A loop histidine sits at the heart of this site on a cupin type-2 domain-containing protein from Pseudomonas, with hydrophobic strand residues nearby.

Target: MKPSMLTPLFTALIALALQGCSNSASTVAIERKVLLQSSASWDSTPYTHYPYAEPQLSVLKLKIPANTQLPWHRHAMPNAAYVLSGELTIESKESGQVRRVKQGEAVAEMVNITHRGVTGEEPVELIVFYAGSEGIPLSE

Starting minibinder, 64 residues: MTEKEVLEKIETLKGMDLEERAELGATLLAYANNNGMDLDEIEDAIEEAFGDPKAKHYIYAYFV

Computed backbone of the complex, before any changes:
Amino acid sequence: MKPSMLTPLFTALIALALQGCSNSASTVAIERKVLLQSSASWDSTPYTHYPYAEPQLSVLKLKIPANTQLPWHRHAMPNAAYVLSGELTIESKESGQVRRVKQGEAVAEMVNITHRGVTGEEPVELIVFYAGSEGIPLSE
Amino acid sequence: MTEKEVLEKIETLKGMDLEERAELGATLLAYANNNGMDLDEIEDAIEEAFGDPKAKHYIYAYFV
Repeated sequence: MKPSMLTPLFTALIALALQGCSNSASTVAIERKVLLQSSASWDSTPYTHYPYAEPQLSVLKLKIPANTQLPWHRHAMPNAAYVLSGELTIESKESGQVRRVKQGEAVAEMVNITHRGVTGEEPVELIVFYAGSEGIPLSE
Repeated sequence: MTEKEVLEKIETLKGMDLEERAELGATLLAYANNNGMDLDEIEDAIEEAFGDPKAKHYIYAYFV
């Protein structure tokens, strides 16, 4: 007699039944998904500090047309982006490194490093958060 | 558009409010960049038509 074979099968069936009952209970859970938590930009360059001037948060919603290379630029403060639709490619001028950011993904953006956003065949919609300061421009 | 046509549209900034100037200015600069135009020339023209010493800061806020 092989009681070990019966025990695992019976246990598995009970687990499935309990899972099914749990699913049918219409329980609404508080859900959490970490999209970004980083002390460095996507190229692994560490952030140093937030600006020392009076804080001013900015949250922008941007739509970039398809087949676009944005001008080279840089930001002076920690910033992050979240892609709502499309796929954004970020290119570093000095290193040539690239980062692809897909719909539903966030990215730790570069500080004081010249870079650009590039779109392919689809436009990109994104949210950008800047941890900035009054009087410091978001980009240059 | 040709570079001449871009420069002509830049002149229309003068009649717009600040947000409209920034949006069109950023759009035209990105178009010029995407088409290999002389960005220094285009930026200078935008800054002149914009009429604000912070023109580049307002326009570059559109870039990521």

That histidine, the target's His73, meets the binder's Tyr60 in helix 4 and its Phe63 and Val64 in the terminal loop. Binder helix 2 lies along the target loop from Asn67 to Pro71. All structures and effects here come from computation, not from experiment. Each trial makes substitutions in the incumbent, the best binder design so far.

## Trial 1: positions 61 and 63

Valine in place of Ala61, with arginine in place of Phe63, is worth a look because it greatly impairs predicted binding. Ala61 only grazes the target, whereas Phe63 rests against target Leu70, Pro71 and His73. The variant cannot be placed reliably, so a cost from putting charge on that largely nonpolar patch is only an inference.

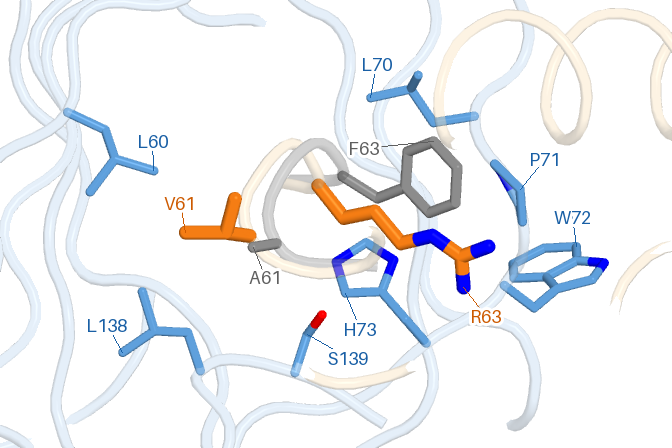
Arginine in place of Phe63 and valine in place of Ala61 (old side chains gray, new orange), with target residues including Leu60, Pro71 and His73 (blue). These views use one predicted model apiece and draw its polar contacts as dashes; the text follows the consensus of the predictions, so the two can differ.

## Trial 2: positions 29 and 61

Relative to the incumbent, serine in place of Leu29 with tryptophan in place of Ala61 is predicted to bind far worse. In helix 2, serine gives up most of leucine's contact with target Pro71. Tryptophan reaches target Leu60 and Leu138, but binder Phe63 loses its backbone hydrogen bond to target Ser139. Either substitution could be responsible.

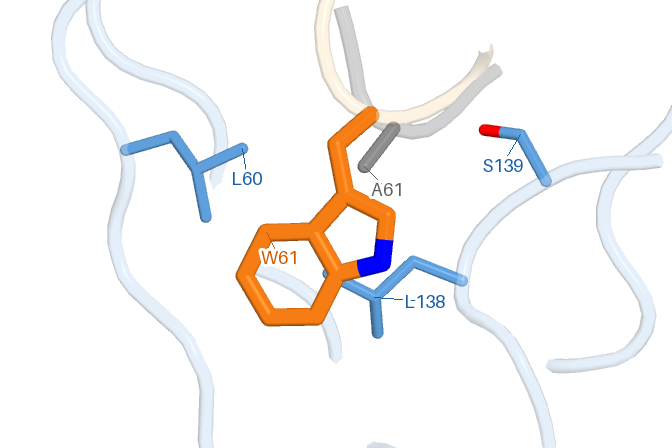
Tryptophan in place of Ala61, beside target Leu60, Leu138 and Ser139.

## Trial 3: positions 33 and 64

For methionine in place of Asn33 with serine in place of Val64, the computed result is a large loss. Methionine cannot reproduce asparagine's hydrogen bonds to the target backbone at Gln69 and Leu70. Serine loses valine's packing against target Leu62 and its backbone bond to target Gly117.

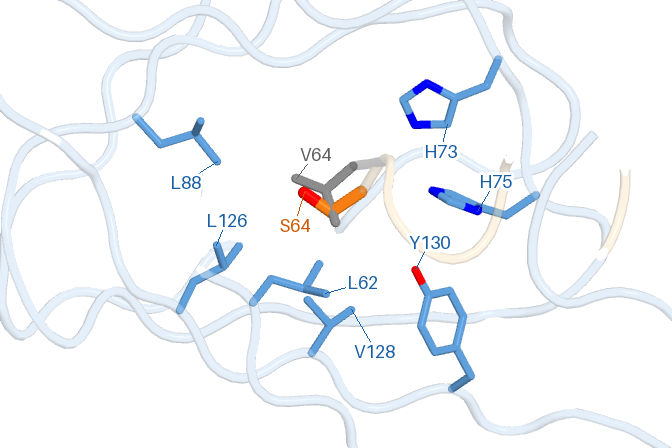
Serine in place of Val64, near target Leu62 and His73.

## Trial 4: positions 34 and 61

Methionine in place of Asn34, with aspartate in place of Ala61, deserves attention because it leaves predicted binding about the same. Methionine drops the hydrogen bonds to the backbone of target Asn67 and Gln69 but lies against Thr68 and Gln69, while aspartate meets target Leu138. Those bonds appear dispensable, or else the new packing compensates.

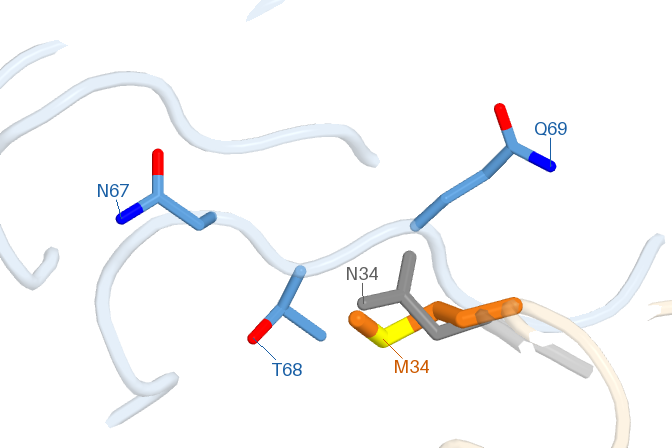
Methionine in place of Asn34, beside target Asn67, Thr68 and Gln69.

## Trial 5: positions 63 and 64

Compared with the incumbent, leucine in place of Phe63 with alanine in place of Val64 is expected to bind far worse. Leucine keeps the ring's packing partners but loses the backbone bond to target His73, and alanine falls short of target Leu62. The smaller pair probably underfills the site.

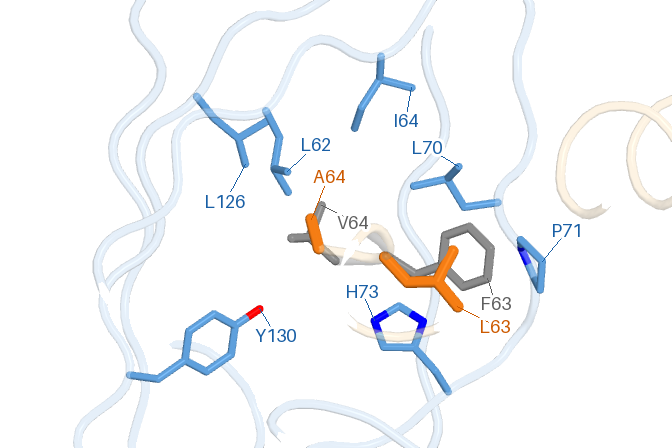
Leucine in place of Phe63 and alanine in place of Val64, near target Leu62, Leu70 and His73.

## Trial 6: position 64

For proline in place of Val64, the prediction is a gain in binding, and this design becomes the incumbent. Proline keeps the contact with target Leu62 and the backbone bond to His73, and also reaches target Ile64 and Leu126. Lacking an amide hydrogen, it forgoes the bond to target Gly117. Broader hydrophobic packing and a stiffer backbone plausibly outweigh that loss.

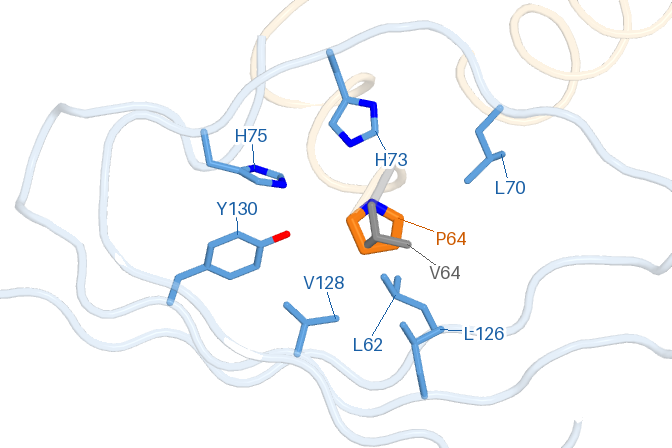
Proline in place of Val64, among target Leu62, His73 and Leu126.

## Trial 7: positions 17 and 30

Asparagine in place of Asp17, with threonine in place of Ala30, merits a look because it improves predicted binding. Both are carried forward. Loop position 17 has no lasting target contact either way, while in helix 2 threonine settles against target Leu70, which alanine only brushes. That packing may explain the gain, though it is not isolated. Binder Asn34 also gains packing with target Gln69 but loses its Asn67 bond, and Pro64 leaves target Ile64.

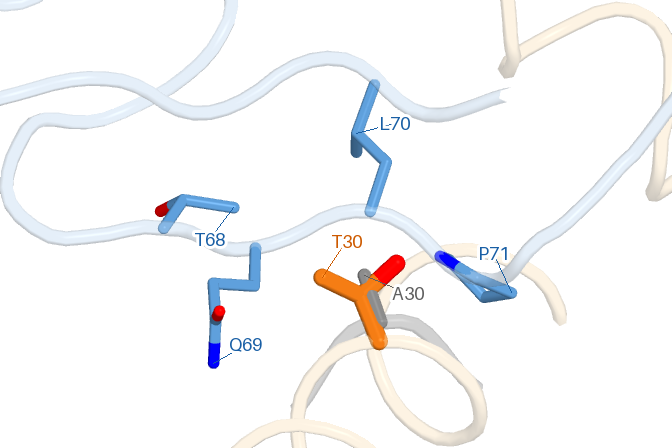
Threonine in place of Ala30, beside target Thr68 through Pro71.

## Trial 8: position 57

Relative to the incumbent, aspartate in place of His57 is predicted to bind about equally. Either side chain leans from helix 4 onto target Pro137, suggesting that this contact needs no ring. His57 stays.

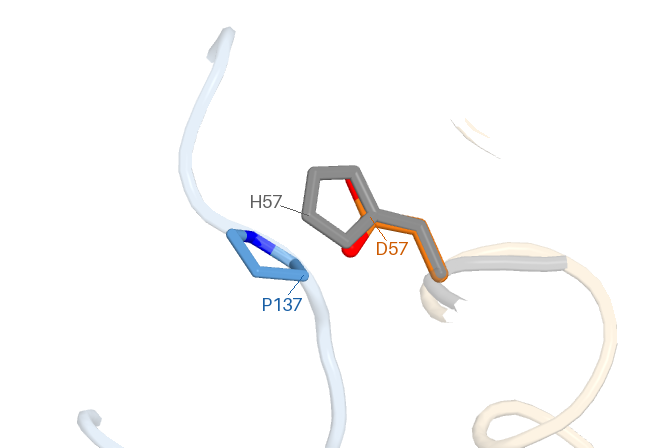
Aspartate in place of His57, beside target Pro137.

## Trial 9: position 63

With tyrosine in place of Phe63, computed binding comes out level with the incumbent. The ring still meets target Leu70, Pro71 and His73, and the backbone bonds persist, so the hydroxyl seems tolerated without helping. Phe63 stays.

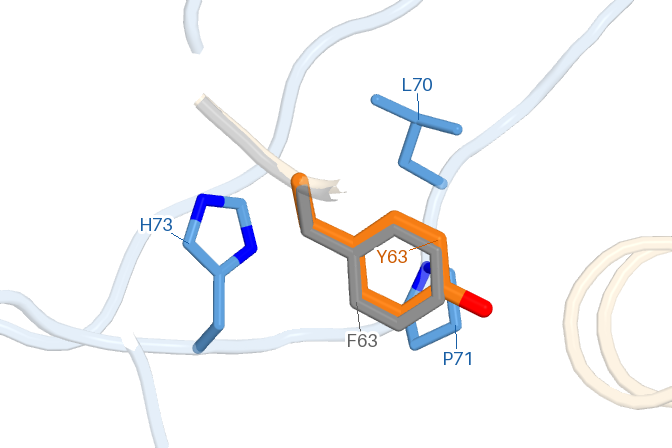
Tyrosine in place of Phe63, against target Leu70, Pro71 and His73.

## Trial 10: positions 62 and 64

Valine in place of Tyr62, with serine in place of Pro64, is instructive because it sharply weakens predicted binding. Position 62, in helix 4, only skims target Leu62 before and after. Serine gains a hydrogen bond to target Glu109 but surrenders proline's packing with target Leu62 and Leu126, probably a poor exchange in such nonpolar surroundings.

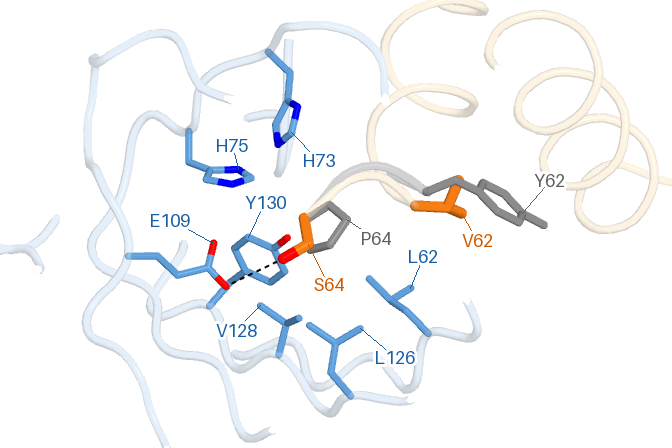
Serine in place of Pro64 and valine in place of Tyr62, near target Leu62, Glu109 and Leu126.

## Trial 11: positions 61 and 62

Against the incumbent, phenylalanine in place of Ala61 with valine in place of Tyr62 is expected to bind far worse. Phenylalanine hardly reaches the target, while valine now engages target Leu60, Tyr130 and Leu138. Binder His57 and Phe63 gain hydrogen bonds, but Asn33 and Asn34 lose theirs to target Leu70 and Gln69, respectively. The binder may be shifting at the expense of helix 2.

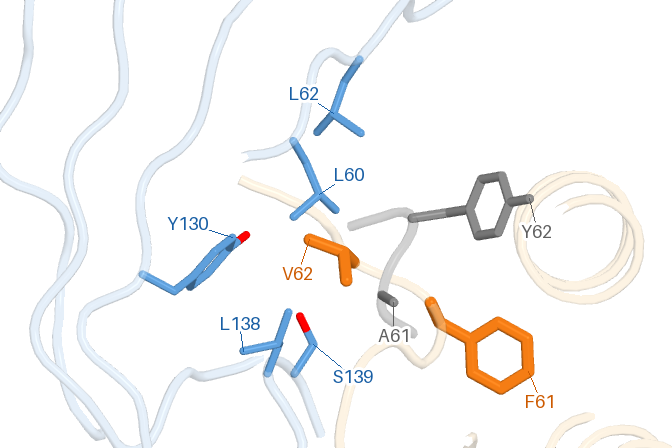
Phenylalanine in place of Ala61 and valine in place of Tyr62, near target Leu60, Tyr130 and Leu138.

## Trial 12: position 62

For phenylalanine in place of Tyr62, the predicted result is parity, and Tyr62 stays. Either ring makes only glancing contact with target Leu62, so the hydroxyl appears unnecessary.

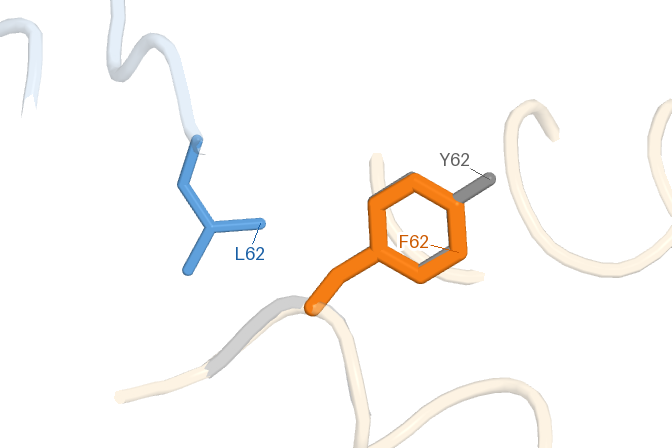
Phenylalanine in place of Tyr62, beside target Leu62.

## Trial 13: positions 56 and 62

Arginine in place of Lys56, with lysine in place of Tyr62, is worth examining because it greatly reduces modelled binding. In helix 4, arginine loosens the contact with target Glu140, while position 62 remains marginal to the interface. These small changes do not explain so large a loss.

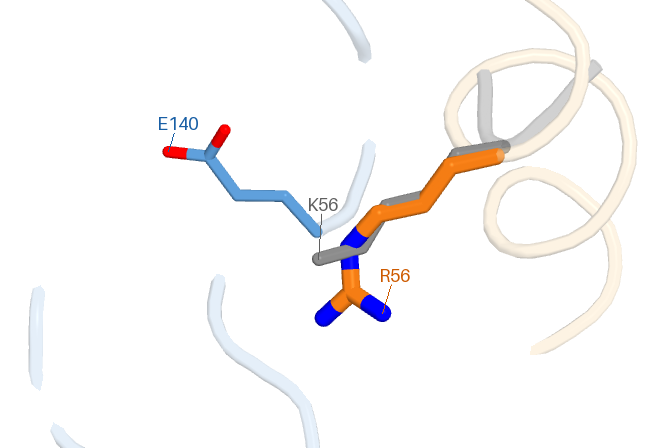
Arginine in place of Lys56, beside target Glu140.

## Trial 14: positions 30 and 60

Relative to the incumbent, serine in place of Thr30 with arginine in place of Tyr60 is predicted to bind worse. Serine, lacking threonine's methyl group, only brushes target Leu70. Arginine adds hydrogen bonds to the backbone of target Trp72 and Glu140 but loses tyrosine's contact with His73. The new bonds apparently fail to repay the lost packing.

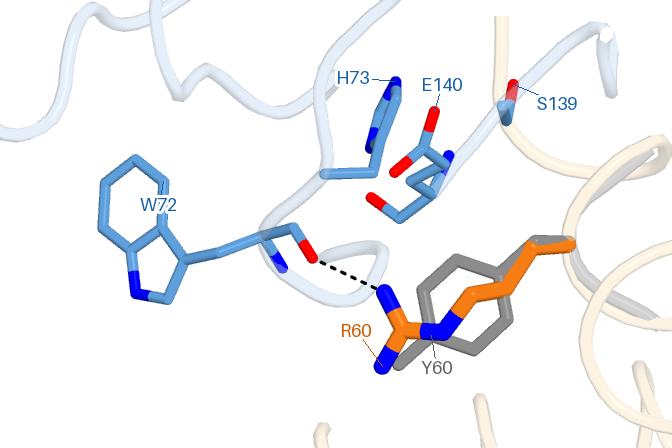
Arginine in place of Tyr60, among target Trp72, His73, Ser139 and Glu140.

## Trial 15: positions 34 and 60

With leucine in place of Asn34 and asparagine in place of Tyr60, computed binding shows a large loss. Leucine's side chain cannot hydrogen-bond to target Gln69, and the short asparagine keeps target Ser139 and Glu140 but misses His73. Since position 34 tolerates methionine in trial 4, the missing ring is the likelier cause.

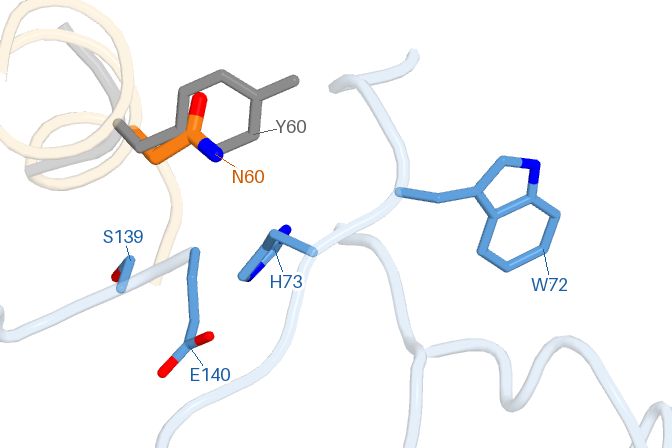
Asparagine in place of Tyr60, among target Trp72, His73, Ser139 and Glu140.

## Trial 16: positions 37 and 61

Tyrosine in place of Met37, with serine in place of Ala61, is of interest because it hardly moves predicted binding. Loop position 37 has no persistent target contact, and serine, like alanine, just grazes target Leu60 and Ser139. Neither is kept.

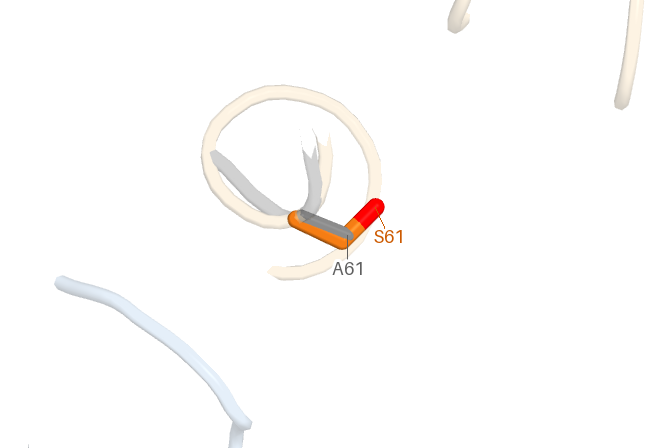
Serine in place of Ala61, with no target residue close enough to draw.

## Trial 17: positions 14 and 34

Compared with the incumbent, arginine in place of Lys14 with threonine in place of Asn34 is predicted to bind better, and both are kept. Position 14, in helix 1, makes no steady contact with the target. Threonine preserves the hydrogen bond to the backbone of target Gln69 without packing there, and binder Pro64 gains target Val128. That contact may help, but neither substitution can be credited alone.

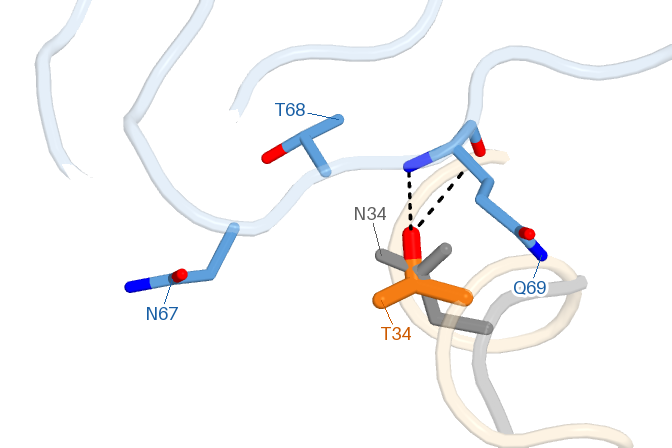
Threonine in place of Asn34, beside target Asn67, Thr68 and Gln69.

## What the target wants

The best design comes from trial 17 and carries Arg14, Asn17, Thr30, Thr34 and Pro64. It is predicted to bind far better than the start, with a confidently modelled interface.

Final minibinder: MTEKEVLEKIETLRGMNLEERAELGATLLTYANTNGMDLDEIEDAIEEAFGDPKAKHYIYAYFP

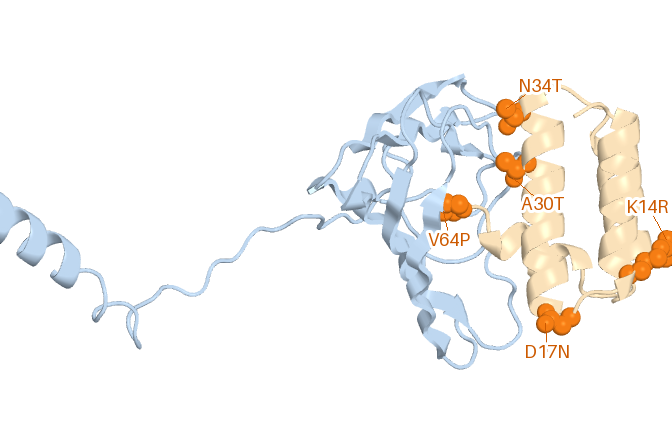
The final complex, with the target pale blue, the binder pale orange and side chains that differ from the start as orange spheres.

The predictions favor aromatic rings at binder positions 60 and 63, around target His73, and proline at 64 against the target's hydrophobic strands. Backbone hydrogen bonds to target His73 and Ser139 accompany this packing. In binder helix 2, they favor leucine at 29 and threonine at 30 to cover target Pro71 and Leu70, with asparagine at 33 and threonine at 34 bonding to the target's loop backbone. Binder position 57 accepts histidine or aspartate, 61 accepts small residues, and 62 accepts tyrosine or phenylalanine.

The predictions disfavor serine or alanine at 64, losing a ring at 60, 62 or 63, larger hydrophobic residues at 61, and giving up the packing at 29 or the hydrogen bonds at 33. These cautions all come from paired substitutions, so each position's share remains an inference.